A phenylalanine on a helix of the target, with a leucine and a methionine nearby, forms a hydrophobic patch in a site otherwise rich in lysine and arginine. The target is the pentacotripeptide-repeat region of a PRORP domain-containing protein from Citrus, and the binder is a helical minibinder of 85 residues. All structures and binding effects described here are computed, and none has been measured.

Target sequence: MISRQIETLIQLSKTAHHHHQLPALFLKTSLDHNTYIISRFILTSLPISLHFTRSLFNNVMPPLFAYNTLIRAYAKTSCSIESIKLFDEMLKTGLRPDNLTYPFVVKASDQCLLIGVGGSVHSLIFKVGLHSDKYIGNTLLRMYAACKEIDFAKALFDEMPE

Starting binder sequence: MSIKEKIKKKLKKISEFLKKIKKFLLKTLEKKPSKYALRMWKYILKNFKKFKSEYDKEDDLDEKENEVEYLLNMVEVLLLIIKSE

The two are predicted to dock like this:
């Protein structure tokens, strides 16, 4: 029932020229806490505009998927510091980062030359048992190699599964 | 540019780098080339060939893009290791 209403709103948003009205509609219908609908909305608006998608994100209660989607998007841009800010916000809300979060936060730390942040993220990855994940390990490997920690990068490569 | 076009462009870039690195490693045989660089090169080549052979079987473009990015990052690490030697 509710999801059909929300799917209608999402379809309307694909053709809306006044997408600034959608956050108010979400609040009016109490949909700003619906993880499924927020996720669908983020997915449909991201190809249109990263700026618009971020505005919608700021006006809802974003689920993990929405954070991961924006963190990944910003890590591919010159504004990759925003990925680190979103990660910090995610942690403060009590959401737990996963294997789709960490690679892009490490990538953003590398791009911003914030190796101290990257090292702290590495410690979090190890603490939660994700250090053997293929993509996380790859981004850590690149980060350390780029900061001239070549012996450490070699050690990480030696631990990678075949 | 479409996701498919981005993937194909990156695959071509990876192939070109692997050929150049192979040529460089063979040139340094007389100087006892880095055991590490050769091992990394073989690892990357193995995974590149596997991805290419399975390319049409995978329908998920996001997964294809993730694997291509993984391979490109590994090539970049290899180049940094070679530069450090």
């Amino acid at each position: 029932m509710i999801s059909r209403q929300i799917e209608t709103l999402i379809q309307l948003s694909k053709t809306a020229h006044h997408h600034h009205q959608l956050p108010a509609l979400f609040l009016k219908t109490s949909l700003d806490h619906n993880t499924y609908i927020i996720s669908r909305f983020i997915l449909t608006s991201l190809p249109i505009s990263l700026h618009f998608t971020r505005s919608l994100f700021n006006n809802v209660m974003p689920p993990l998927f929405a954070y991961n989607t924006l963190i990944r998007a910003y890590a591919k841009t010159s504004c990759s510091i925003e990925s680190i800010k979103l990660f910090d916000e995610m942690l403060k809300t009590g959401l737990r980062p996963d294997n789709l979060t960490y690679p892009f936060v490490v990538k953003a730390s590398d791009q911003c030359l914030l190796i101290g942040v990257g090292g702290s993220v590495h410690s979090l990855i190890f603490k939660v048992g994700l250090h053997s994940d293929k993509y996380i390990g790859n981004t850590l490997l690149r980060m350390y190699a780029a900061c001239k920690e070549i012996d450490f990068a070699k050690a990480l490569f030696d631990e990678m599964p075949e | 540019m479409s996701i498919k076009e981005k993937i194909k462009k990156k695959l071509k870039k990876i192939s070109e780098f692997l050929k150049k690195i192979k040529k460089f490693l063979l040139k340094t045989l007389e100087k006892k080339p880095s055991k590490y660089a050769l091992r990394m090169w073989k690892y990357i080549l193995k995974n590149f060939k596997k991805f290419k052979s399975e390319y049409d079987k995978e329908d998920d473009l996001d997964e294809k893009e993730n694997e291509v990015e993984y391979l490109l990052n590994m090539v970049e690490v290899l180049l940094l290791i070679i530069k450090s030697e």

In the starting model, the binder's second helix presents Y36, R39, M40 and Y43 to the target around F157 and D158. Its third helix runs along the site from target K76 and Y135, past L141 and R142, to I150 and K154. Substitutions always refer to the binder. Each variant is built on and compared with the template, meaning the best design so far, initially the starting sequence.

The first variant combines Y43F, D62W and N66R, and its predicted affinity is higher. On the second helix, F43 keeps the tyrosine's contacts with target F157 and E162, so the hydroxyl appears dispensable. On the third, D62 had no stable partner, whereas W62 lies against target R72, and an indole ring is well suited to the flat guanidinium group of an arginine. R66 touches target Y135, as the asparagine did. The new tryptophan contact is a plausible source of the gain, although this variant cannot separate the three effects. All three substitutions enter the template.

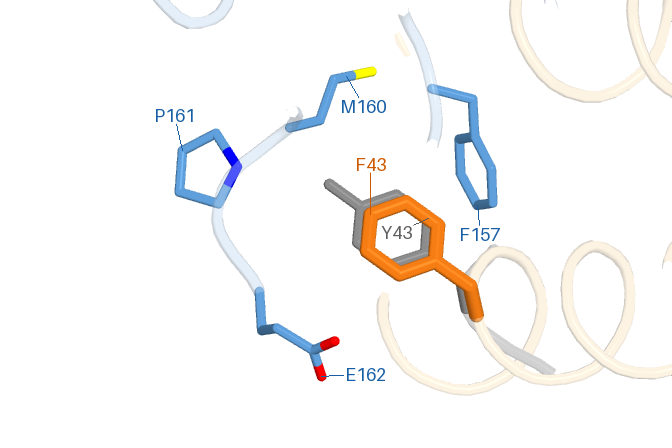
Y43F beside target F157, M160, P161 and E162, with the old side chain in gray, the new one in orange and target residues in blue, as in all close-ups. In every panel, a dashed line is a polar contact in that particular model; the discussion ignores those that don't recur across predictions.

Together, L38I, Y70I and N73V are predicted to be very harmful, and the variant cannot be placed reliably on the target. In the template, binder L38 has no lasting target contact, but Y70 lies among target K134, Y135, N138 and M160, and N73 hydrogen-bonds to target N138 while touching R142. Isoleucine lacks the reach of the tyrosine ring, and valine cannot form a side-chain hydrogen bond. These third-helix changes are the likelier causes, and the template is retained.

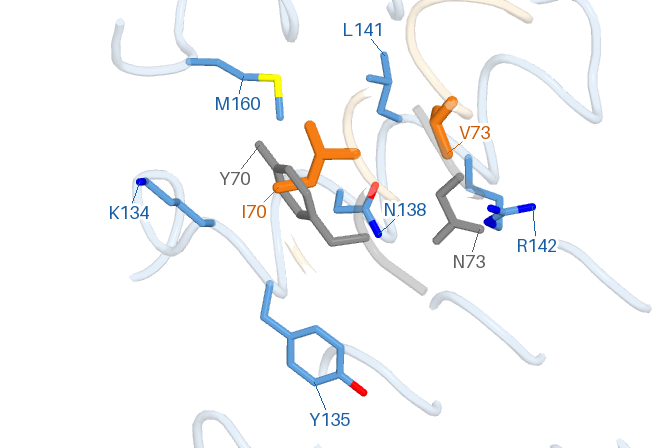
Y70I and N73V with target K134, Y135, N138, L141, R142 and M160.

The combination of M40L, E76L and V77E is expected to hurt severely, again leaving no dependable model of the complex. In the template, binder M40 rests on target F157, E76 forms a salt bridge with target R142, and V77 fits against target L141, R142 and A145. The variant effectively swaps an acidic and a hydrophobic position on the third helix. This removes the partner of the arginine and points a carboxylate at a largely nonpolar surface, where shedding its water would probably be costly. None of the three is kept.

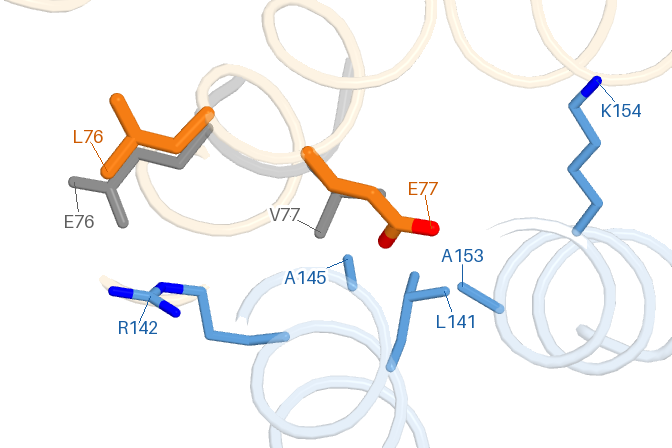
V77E and E76L, with the variant laid onto the template's pose, near target L141, R142, A145, A153 and K154.

With I44Q alone, predicted affinity is lower. Neither residue at this second-helix position makes a persistent contact with the target, so the interface contacts do not explain the result. The isoleucine may support the packing of the binder's own helices, which a polar glutamine would do less well. I44 stays.

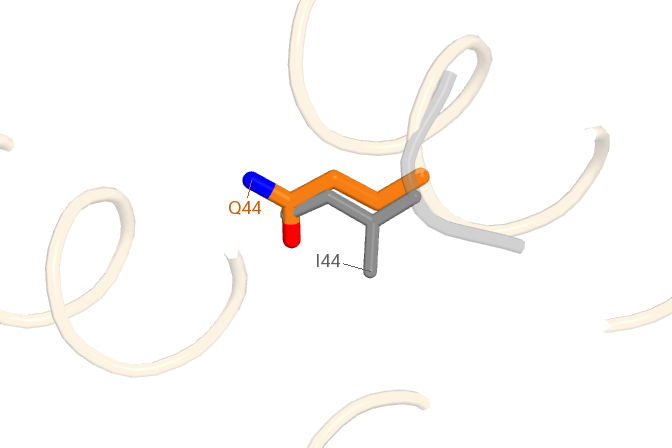
I44Q, with no target residue close enough to be drawn.

The next variant carries R39K, F43W and M74R and is predicted to bind much more weakly. Binder K39 preserves the salt bridge to target D158 and also touches F157, while W43 keeps target E162 but loses F157. On the third helix, R74 still touches target F157 and gains a hydrogen bond to N138, but gives up the methionine's contact with L141. A charge in this hydrophobic patch is a likely liability. Farther away, binder W62, E65 and E67 lose interactions with target R72, K76 and Y135, respectively, which suggests a wider disturbance. The template is unchanged.

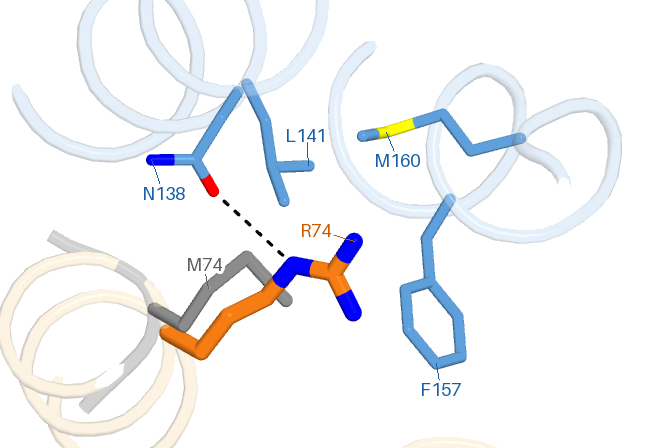
M74R among target N138, L141, F157 and M160.

N73T, made on its own, is predicted to be harmful. Threonine still touches target N138 and R142, but the asparagine's hydrogen bond to N138 is gone. Binder L80 gains a contact with target R142, while V77 loses target A145 and E65 loses its salt bridge to target K76. The shorter, branched side chain probably cannot place a polar group where the amide does, a reading consistent with the earlier variant containing valine here. N73 is retained.

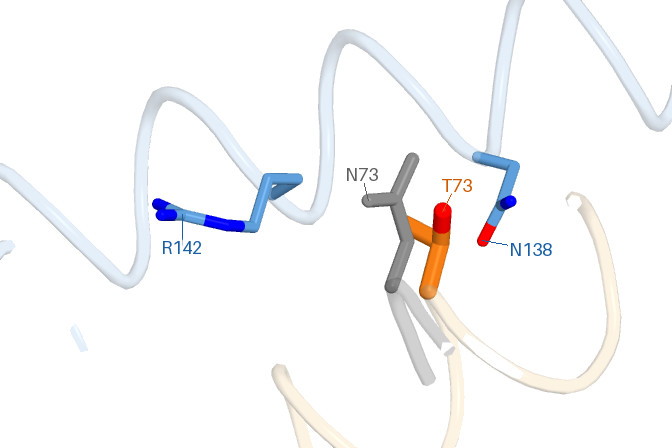
N73T next to target N138 and R142.

For Y36R, I81Y and S84I together, predicted affinity is far lower. Binder Y36 hydrogen-bonds to target D158 and to the backbone of K154, and its ring lies against both residues and F157. R36 forms a salt bridge with target D158, but loses the backbone bond and brings a positive charge close to K154. Near the end of the third helix, Y81 and I84 keep their predecessors' contacts with target K154 and I150. Binder F43 and M74 lose target F157 and L141, respectively, and new contacts elsewhere evidently do not compensate. The tyrosine at position 36 may be the main loss, but it is not isolated here. The variant is discarded.

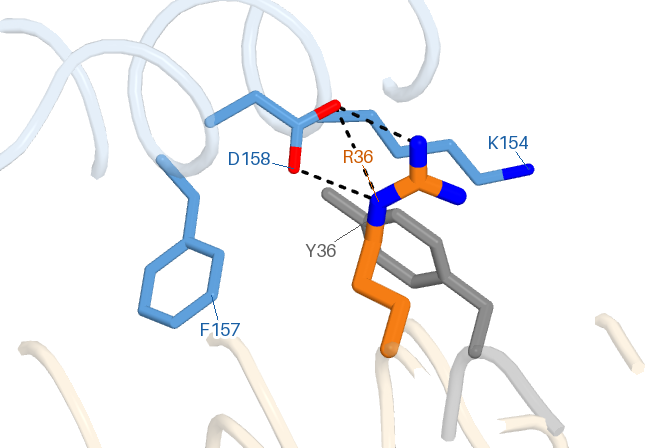
Y36R with target K154, F157 and D158.

M40Y, R66Y and E85K are jointly expected to hurt a great deal, and no trustworthy bound arrangement emerges. A rigid tyrosine may fit poorly where the flexible binder M40 meets target F157. At the binder's C-terminus, lysine replaces a glutamate that paired with target K154, potentially turning attraction into repulsion. The effect of Y66, at a position that faces target Y135, cannot be judged without a reliable structure. The template stands.

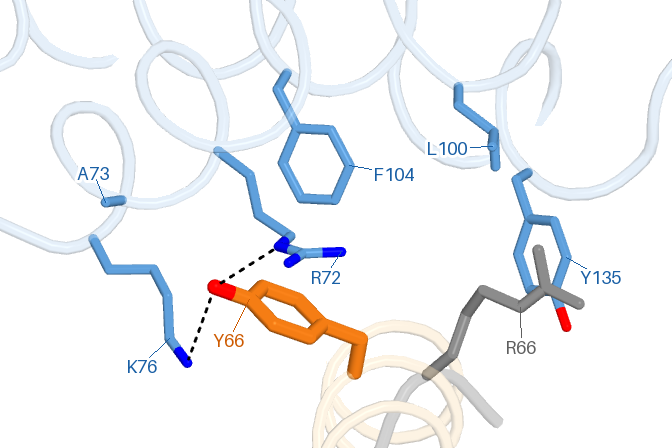
R66Y with target R72, A73, K76, L100, F104 and Y135.

The single substitution S84L is predicted to be harmless, with essentially no change in affinity. Serine touches target I150, and leucine reaches both I150 and K148. Binder M74 and I81 also pick up target M160 and I150, respectively, and binder K83 is no longer close to the like charge of target K148. Extra nonpolar contact at the end of the third helix apparently adds little, and S84 remains in the template.

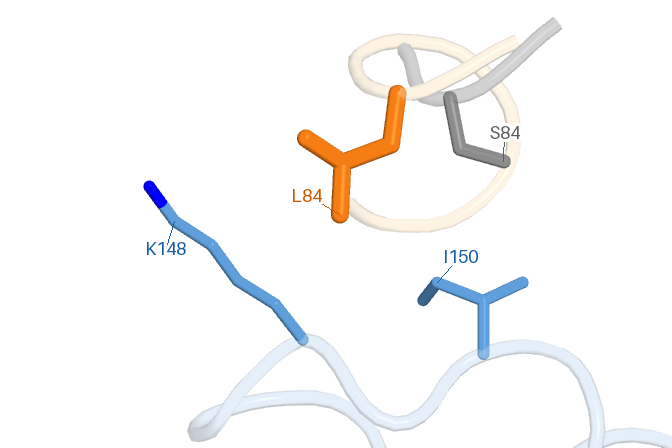
S84L beside target K148 and I150.

Predicted affinity is about the same with A37L. This second-helix position has no steady target partner as either alanine or leucine, and it seems to have room for the larger group. Elsewhere, binder E69 gains a salt bridge with target K107, M74 reaches target M160, and K83 again moves away from target K148. Such changes can thus appear in a model without any predicted benefit. The leucine is not carried forward.

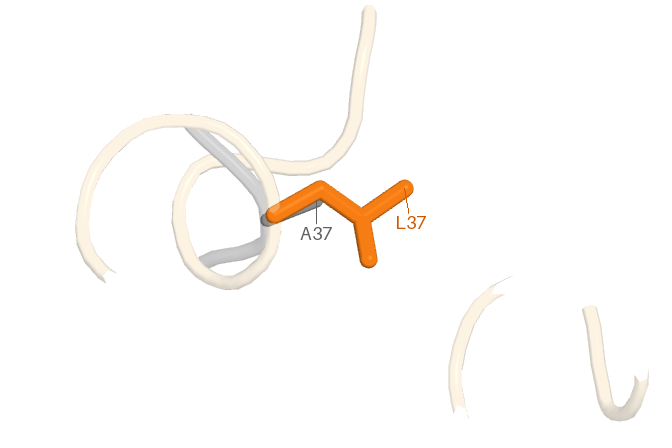
A37L, which has no target residue near enough to be shown.

A variant with R39Y, R66M and Y70R is expected to hurt binding. Binder Y39 touches target F157 but cannot replace the salt bridge to D158, while M66 maintains the contact with target Y135. R70 preserves much of the tyrosine's footprint, yet loses target M160 and sets a positive charge beside K134. Binder Y36 and M74 both lose target F157, and M74 also loses L141. Poorer charge matching and a looser hydrophobic patch probably outweigh a new hydrogen bond from binder E63 to target Y135. The substitutions are dropped.

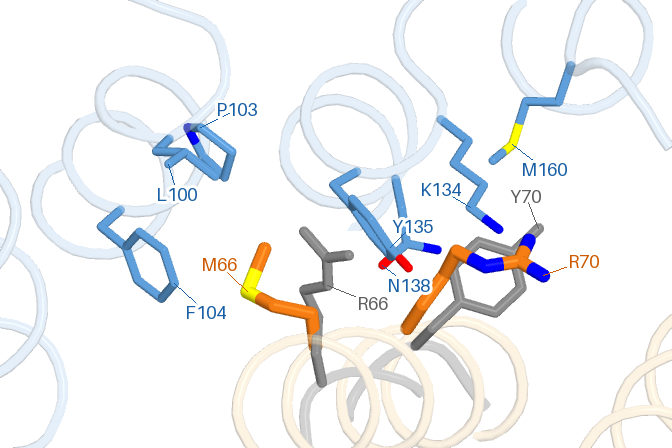
Y70R and R66M with target L100, P103, F104, K134, Y135, N138 and M160.

R66Y, L80F and I81L, all on the third helix, give a lower predicted affinity. Binder Y66 extends from target Y135 to L100 and F104, and F80 covers target A146 as well as A145. L81, however, only grazes target I150 and K154, where isoleucine sat firmly against K154. That weakened contact could contribute, but the contacts do not clearly explain the outcome. Broader coverage by aromatic rings does not ensure a better design, and the template is kept.

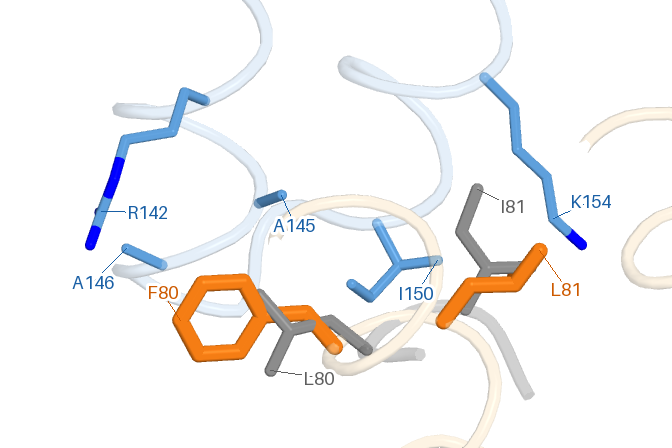
L80F and I81L near target R142, A145, A146, I150 and K154.

E85F is predicted to be helpful. The terminal glutamate formed a salt bridge with target K154, whereas the phenylalanine makes no stable target contact. Binder K83 leaves the vicinity of target K148, but this also happens with S84L and A37L, to no predicted advantage. The contacts therefore do not account for the gain, although they suggest that an exposed salt bridge at a chain end can be expendable. F85 joins the template.

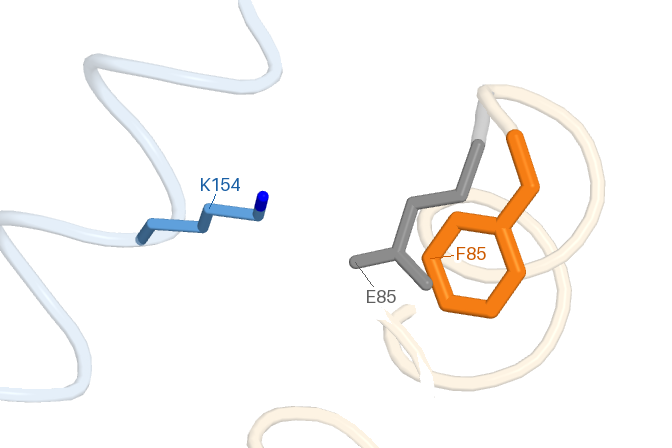
E85F near target K154.

Predicted affinity falls with W62Q. Glutamine does not maintain the tryptophan's contact with target R72 and finds no other partner. Further along the third helix, binder N73 loses its interactions with target N138 and R142, while Y70 gains a backbone hydrogen bond to N138. This single change supports the inference that the indole contributes to the gain in the first variant, since neither aspartate nor glutamine engages the arginine. W62 is kept.

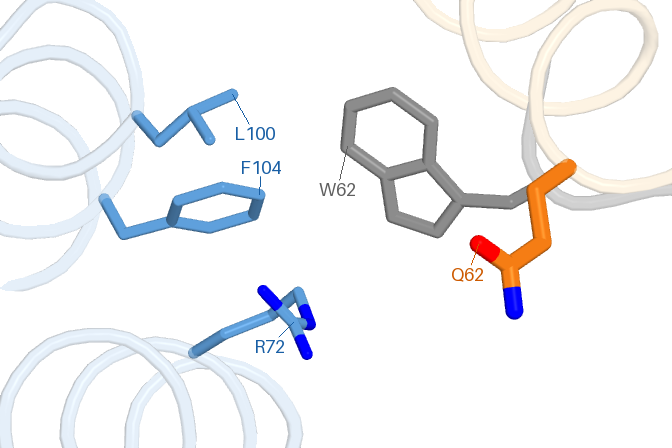
W62Q with target R72, L100 and F104.

Combining E65D, Y70I and I81F is predicted to be strongly harmful. Binder D65, one methylene shorter than glutamate, loses the salt bridge to target K76. I70 still touches target Y135 and N138 but no longer reaches K134 or M160, and binder E67 loses its salt bridge to target K134. F81 adds target I150 and A153 to its contact with K154. Gains at that end of the third helix apparently cannot offset the losses around the two lysines, and the template does not change.

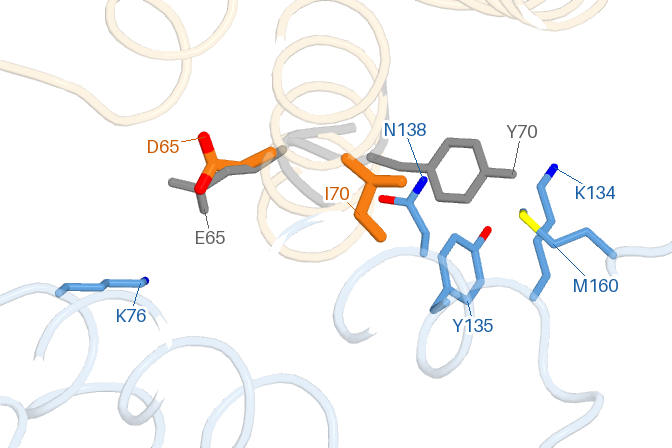
Y70I and E65D with target K76, K134, Y135, N138 and M160.

The set N47H, M74A and E76D yields a much lower predicted affinity. Binder H47, on the second helix, merely brushes target E162, and D76 preserves the salt bridge to target R142. A74 loses the methionine's contacts with target L141 and F157 and only skims N138. Binder V77 and I81 also separate from target A145 and K154, respectively. An unfilled space over the hydrophobic patch is the most plausible cause, in line with the variant containing arginine here, though neither isolates position 74. The set is not adopted.

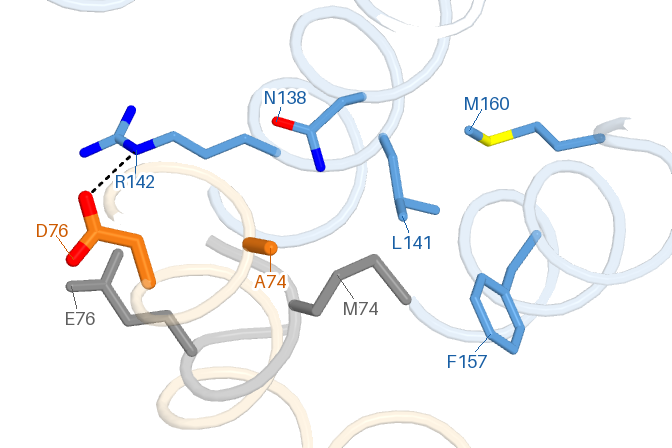
M74A and E76D with target N138, L141, R142, F157 and M160.

Y36F, F43D and E69I together are expected to hurt badly. Binder F36 lies against target I150, K154 and F157, but without the hydroxyl it loses the hydrogen bonds to D158 and the K154 backbone. D43 still touches target F157, but loses E162 and offers a carboxylate where a ring seems better suited. I69 gives up only marginal contacts with target K107 and N138. Binder V77 and I81 again lose their contacts with target A145 and K154. The second-helix changes are the likelier culprits, and the template is retained.

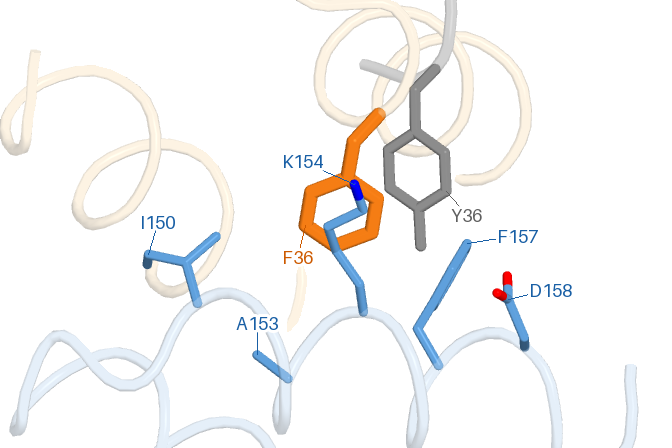
Y36F with target I150, A153, K154, F157 and D158.

The best design overall carries Y43F, D62W, N66R and E85F. It is predicted to bind far better than the starting design, and its interface is modelled with confidence.

Final binder sequence: MSIKEKIKKKLKKISEFLKKIKKFLLKTLEKKPSKYALRMWKFILKNFKKFKSEYDKEDDLWEKEREVEYLLNMVEVLLLIIKSF

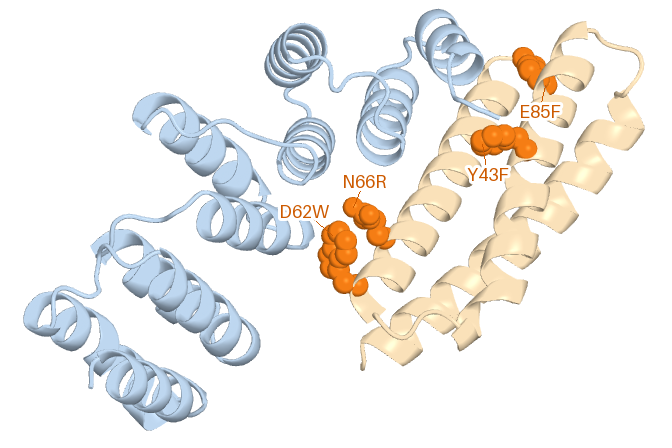
The final complex, with the target in pale blue, the binder in pale orange and the side chains that differ from the start as orange spheres.

The predictions favor a binder that covers the target's hydrophobic patch with uncharged side chains: M40 and F43 on target F157, M74 across target L141 and F157, and V77 against target L141 and A145. They also favor aromatic residues around that patch, with binder Y36 hydrogen-bonding to target D158 and the K154 backbone, Y70 spanning target K134 to M160, and W62 on target R72. Among the polar contacts, the amide of binder N73 suits target N138. The preferred design also pairs binder E65, E67 and E76 with target K76, K134 and R142, and binder R39 with target D158. Single substitutions support W62, N73, I44 and F85, the last two for reasons the contacts leave open, while the other preferences rest on modelled contacts and combined changes.

The predictions disfavor charges at binder positions 43, 74 and 77, positive charges beside target K134 or K154, and shorter side chains that give up a hydrogen bond, a salt bridge to target K76 or cover of the hydrophobic patch. Added bulk at binder positions 37 and 84 brings no predicted gain, and variants with larger rings at positions 80 or 81 are all predicted to bind more weakly, even where those rings touch more of the target.